User: How can a nanobody fit a surface where acidic and basic side chains mingle with exposed backbone and nonpolar patches? The target is a nucleotidyltransferase domain-containing protein from Deinococcus.

Target: MPDLHSVEHPVHRRLLAHELARAEEAGALGVMLCGSVARGTAWPTSDLDLRLYWREARPFEVEEREGVLIERHGHTLERARGQVEQGGSRLYAWAEGRMLHDPTGQLTRLQTQAVERLSAYQTPPAEARALAHWLRSTLVKLAGAGERQAAFLIQANTWKLAEALCAVNHRPIPPVTLMWETLPDLPLQPEGDWPGPLLLGDTGQRREAFAFVVCWVLPHLTAPALTLSPWHNLT

Starting nanobody: QVQLVESGGGLVRTGGSLRLSCAASGSTLKDRTVKWYRQAPGLQREWIATIPPDGSTYYASSVEGRFTGSRENEETVYLYLNNLEPEDTAVYYCEVYNSAAARHYWGQGTQVTVSS

The predicted pose of the binder on its target:
Amino acid sequence: MPDLHSVEHPVHRRLLAHELARAEEAGALGVMLCGSVARGTAWPTSDLDLRLYWREARPFEVEEREGVLIERHGHTLERARGQVEQGGSRLYAWAEGRMLHDPTGQLTRLQTQAVERLSAYQTPPAEARALAHWLRSTLVKLAGAGERQAAFLIQANTWKLAEALCAVNHRPIPPVTLMWETLPDLPLQPEGDWPGPLLLGDTGQRREAFAFVVCWVLPHLTAPALTLSPWHNLT
Amino acid sequence: QVQLVESGGGLVRTGGSLRLSCAASGSTLKDRTVKWYRQAPGLQREWIATIPPDGSTYYASSVEGRFTGSRENEETVYLYLNNLEPEDTAVYYCEVYNSAAARHYWGQGTQVTVSS
């Protein structure tokens, strides 16, 4: 049995104990906890994101108990294998997941594969070129933009900067909810507090910060063979 | 590659106090949730504290009221261990989750020994 005592908040521990007992009695093939509770970054009111594995798929369920939303995703083992094989942003959930029930070890083996695929990921050169083209085009539009148009263009394209930074680091785009937590952890990025002026500055400061980050990423995107993955050195 | 380093452990008598530190080589802990664990010989690793960047703190019931986490600067996270007892003897670890690596990073640990 997994040690639920490592889950920080008592409300989550109680709810997980009940959910695990329910799932085991019902014959679940496995249970994996994902999300902020699995990562150890949760607040007491954070949702419980449960992946339950069955011989046959079961519908998504949500229930509120004690102020916490409990989300139950019913998957087959075949779907689990497909998620890891397909890769991309889905690998993050697999890597962060805590195995609450895995009697055959199959889910743990899939998790190991997901971590390995993240370590081995390389940004496709075509994807890097498309990002570079997009950002270069955005700079051209900004040069001709009035104040309102510039504010809109910067806001609308801040996500593309995040995608480009992930690409420079040879990481798949993380799920939307993890993007902001992921950016500070990227080893290859511009020095200084570029997010401050970009997110909190006036329009002029935001223009300068946006252009600064774009000018920094473009050489890395256009010569990806010269940018080695920082992850292949993990030992 | 980010590496966590704990320090401040040592030998102390029952009732004594220690201050543990957690720092990251080549990075800052300013915006990172830091968790503290301990592991006594022959036992499983036990969560004891969580110190998010927002100034809140969370503790296991076994240490609440005696241990205090704090952020006194942008680089280092501290854990003050007060009223220590022999059952607090363990290797103490700090841990962060790195979203870009999709991994939990652990320090090598610092030994705390509490004598009678």

Model: It has to repay the cost of stripping water from polar groups by supplying well-placed partners, while matching the surface's shape. Nothing here is assayed: structures and effects on binding alike are computed predictions. Each variant is compared with the reference, the best design so far.

User: What does S99A+A101D do in the binder's CDR3?

Model: It ranks lower than the start. It removes a hydroxyl and adds a negative charge, but neither design can be placed reliably on the target, so contacts offer no explanation.

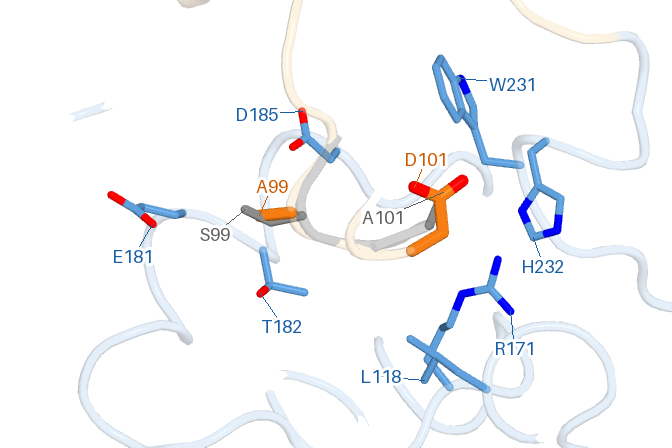
S99A+A101D near target R171, E181, T182 and D185, with old side chains gray, new ones orange and target residues blue. In every panel, a dashed line is a polar contact in that particular model; the discussion ignores those that don't recur across predictions.

User: And K35R, in CDR1?

Model: This is predicted to weaken binding. Arginine keeps the positive charge in a broader, flatter group, but the docking remains too uncertain to say why that fares worse.

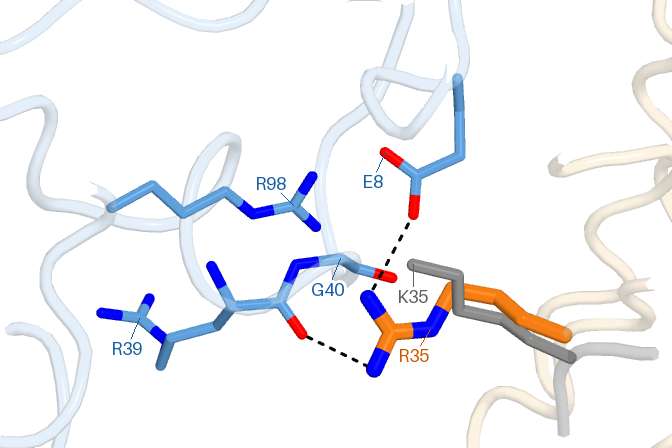
K35R with target E8, R39, G40 and R98.

User: What about Y97L+Y105I in CDR3?

Model: The pair ranks lower, leaving the start as the reference. Two aromatic rings give way to aliphatic side chains, again without a dependable complex to interpret.

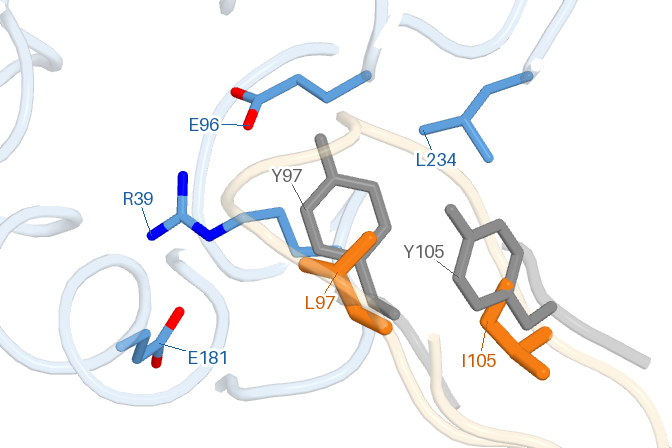
Y97L+Y105I with target R39, E96, E181 and L234.

User: How does H104Y, in the same loop, fare?

Model: The modelled interface improves, and this variant becomes the reference. The binder now has a credible placement, with its Y104 hydrogen-bonding to the backbone of target A38 and E96. The tyrosine also lies against target E96 and R98 and hydrogen-bonds to the latter. Its longer reach plausibly finds partners that histidine cannot.

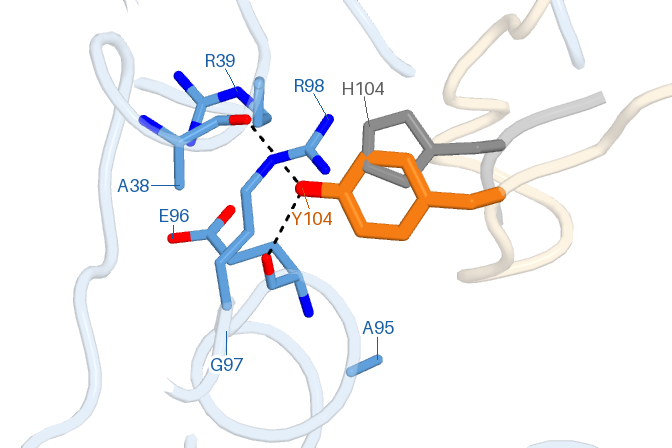
H104Y with target A38, E96 and R98.

User: What happens with T33V in CDR1?

Model: Predicted binding is essentially unchanged, and threonine stays. Binder T33 touches target G40 and hydrogen-bonds to its backbone, whereas valine, similar in size but lacking the hydroxyl, rests against target T41. A backbone hydrogen bond from binder S99 to target D185 also disappears. The new packing may offset these losses.

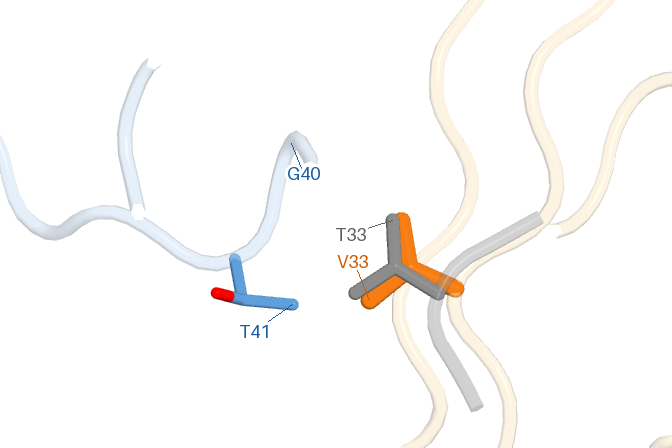
T33V beside target G40 and T41.

User: And Y97R in CDR3?

Model: It is predicted to impair binding. Binder Y97 lies against target R39 and E96, and with arginine the complex becomes uncertain. A cation might suit the glutamate, but it also approaches the target's arginine and sacrifices a ring that probably fits both.

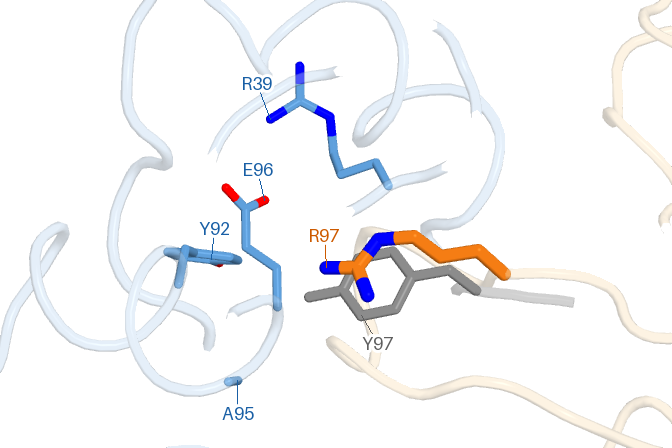
Y97R with target R39, Y92, A95 and E96.

User: What comes of E95Q+R103V, also in CDR3?

Model: This variant is predicted to bind more weakly. In the reference, binder E95 forms a salt bridge with target R98, while binder R103 contacts target V115 and L234 and hydrogen-bonds to the latter's backbone. Neutralizing one and shortening the other leaves no reliable placement, and either could be responsible.

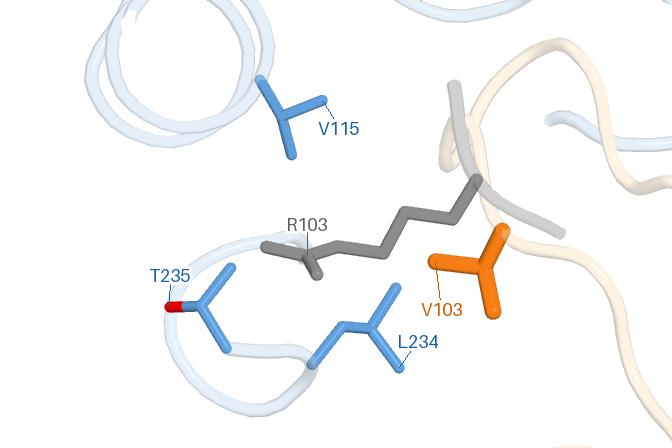
R103V with target V115, L234 and T235.

User: How about Y58R+Y104W, spanning CDR2 and CDR3?

Model: The modelled interface deteriorates sharply. Binder Y58 ordinarily rests on target E8 and H9, but this variant has no dependable docking. Arginine removes that ring, and tryptophan at binder position 104 adds bulk while dropping tyrosine's hydrogen-bonding hydroxyl. Their separate costs are unknown.

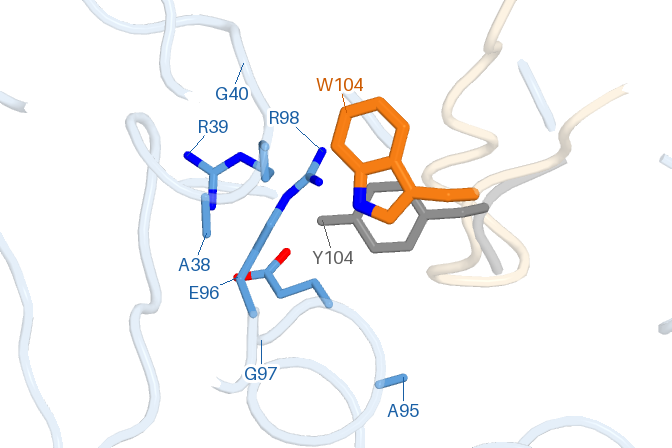
Y104W with target A38, R39, E96 and R98.

User: What does E95R+Y104E do within CDR3?

Model: It ranks about level with the reference, which is retained. The binder shifts: its R95 hydrogen-bonds to the backbone of target R39, though it sits near the like charge of target R98, and its E104 finds no lasting partner. Binder K35 trades its bond to the target S6 backbone for one to the G40 backbone, gaining packing and a salt bridge with target E8. Binder T33 loses its hold on target G40. The rearrangement seems to compensate for losing the original salt bridge and tyrosine contacts.

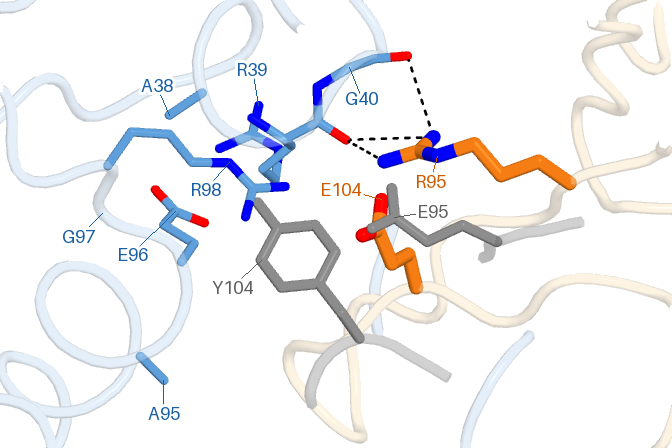
E95R+Y104E with target R39, G40, E96 and R98.

User: And R32Y+K35S in CDR1?

Model: Binding is predicted to weaken greatly. In the reference, binder R32 pairs with target D185, and binder K35 hydrogen-bonds to the backbone of target S6. Removing both charges leaves the placement unresolved, despite possibly easing repulsion between the lysine and target R98. This pair alone cannot apportion the loss.

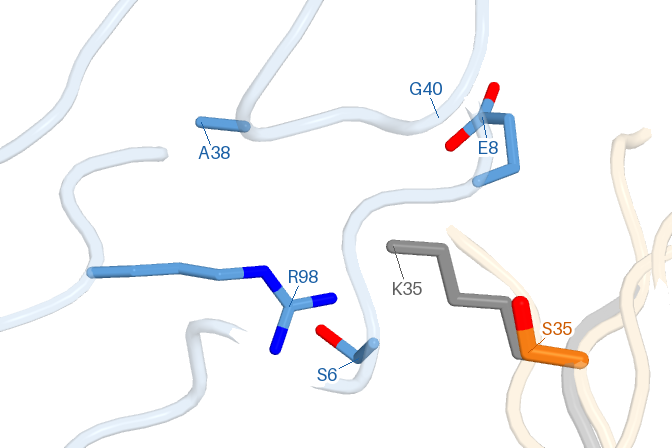
K35S overlaid on the reference pose, with target S6, E8, G40 and R98.

User: What about Y105P, at the end of CDR3?

Model: It ranks far lower. Binder Y105 only grazes target L234, so lost contact hardly explains why a reliable complex vanishes. Proline restricts the backbone and lacks an amide hydrogen, which may distort the loop beside binder Y104.

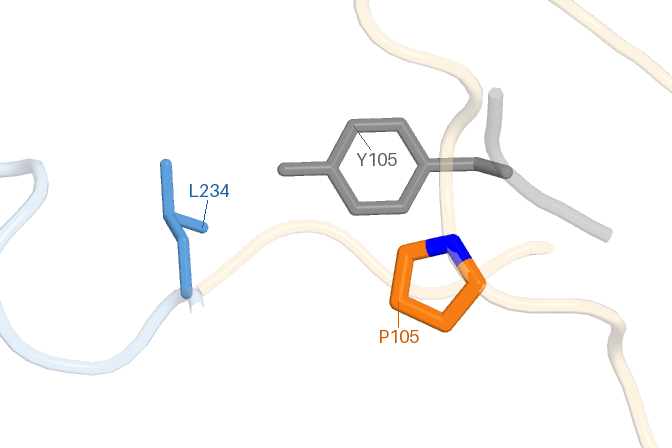
Y105P overlaid on the reference pose, beside target L234.

User: What does R32Y do alone?

Model: It is predicted to impair binding severely. Tyrosine cannot reproduce the salt bridge to target D185, and no convincing docking remains. This replacement is therefore enough for a large loss without K35S, whose own effect stays unknown.

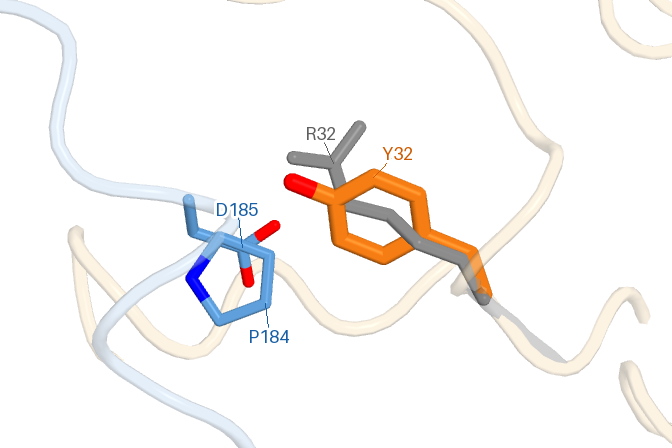
R32Y overlaid on the reference pose, with target P184 and D185.

User: How does Y97F+S99A fare in CDR3?

Model: This variant is predicted to bind more tightly and becomes the reference, keeping H104Y. Binder F97 preserves the ring's contacts with target R39 and E96. Binder S99 has hydrogen bonds with target E181, T182 and D185; alanine gives these up, nestling against E181 and T182 while still touching target L178.

Elsewhere, target E8 gains a salt bridge from binder K35 and a hydrogen bond from binder T50. Binder A102 meets target Y92, while binder Y37 loses contact with target S6. Shedding hydroxyls may make burial cheaper, but neither replacement can be credited alone, and S99A also appears in the lower-ranking pair with A101D.

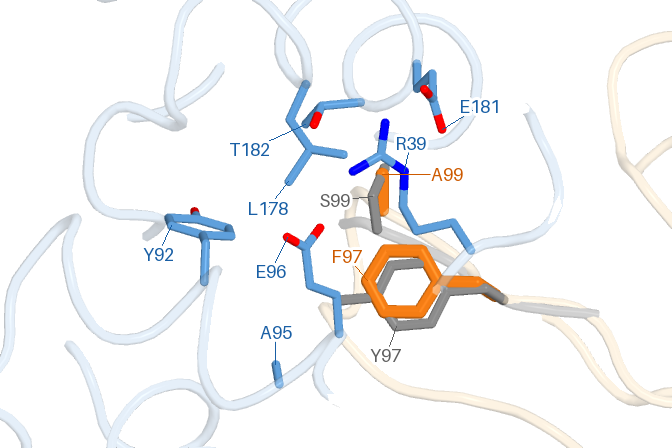
Y97F+S99A with target R39, E96, L178, E181 and T182.

User: And R32N in CDR1?

Model: The modelled interface deteriorates badly. Binder R32 both lies against target D185 and forms a salt bridge with it, whereas the shorter, neutral asparagine yields no trustworthy placement. Together with R32Y, this suggests that charge and reach matter here beyond mere bulk or polarity.

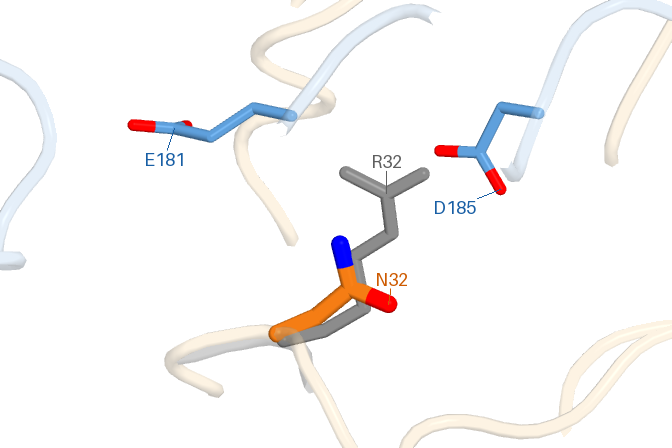
R32N overlaid on the reference pose, with target E181 and D185.

User: What happens with P52Q in CDR2?

Model: It is predicted to strengthen binding and is carried forward. Binder P52 has no persistent target contact, while glutamine hydrogen-bonds to the backbone of target G40. Its flexible amide probably bridges a gap, although freeing the loop from proline could also contribute.

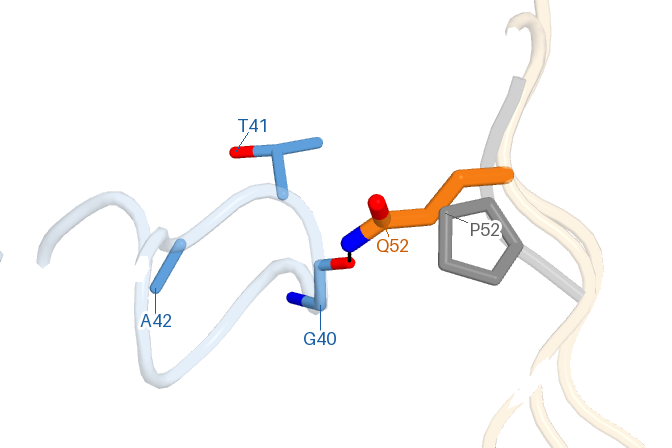
P52Q with target G40, T41 and A42.

User: Which design is best overall, and what does this target want from a binder?

Model: The best carries P52Q+Y97F+S99A+H104Y and ranks far higher than the start, with moderate confidence in its predicted interface.

Its sequence: QVQLVESGGGLVRTGGSLRLSCAASGSTLKDRTVKWYRQAPGLQREWIATIQPDGSTYYASSVEGRFTGSRENEETVYLYLNNLEPEDTAVYYCEVFNAAAARYYWGQGTQVTVSS

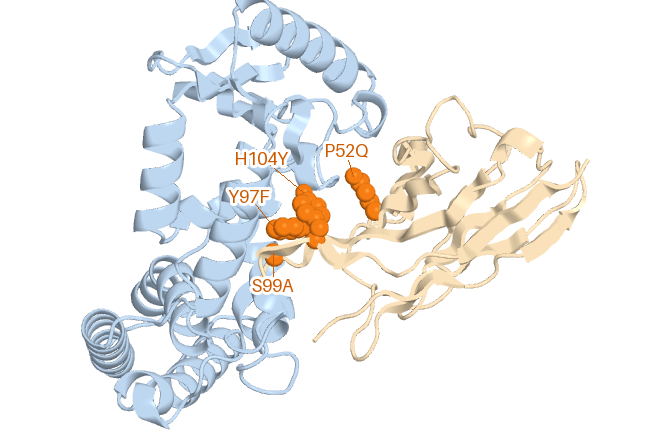
The whole final complex, target pale blue and binder pale orange, with the side chains of P52Q+Y97F+S99A+H104Y as orange spheres.

The predictions favor a long cation at binder position 32, facing target D185, and polar groups that reach the target's backbone: tyrosine at binder 104 for A38 and E96, and glutamine at binder 52 for G40. They also favor an aromatic ring at binder 97, against target R39 and E96, together with a small alanine at binder 99, against target L178, E181 and T182.

Around these, binder K35, W47, T50 and Y58 surround target E8, and the backbone of binder A100 and A101 engages target R171. Binder E95 pairs with target R98, although changing binder 95 and 104 together permits a comparably ranked arrangement.

The predictions argue against neutral replacements at binder 32, arginine at 97 and proline at 105. Arginine at binder 35 is also disfavored, at least in the starting design.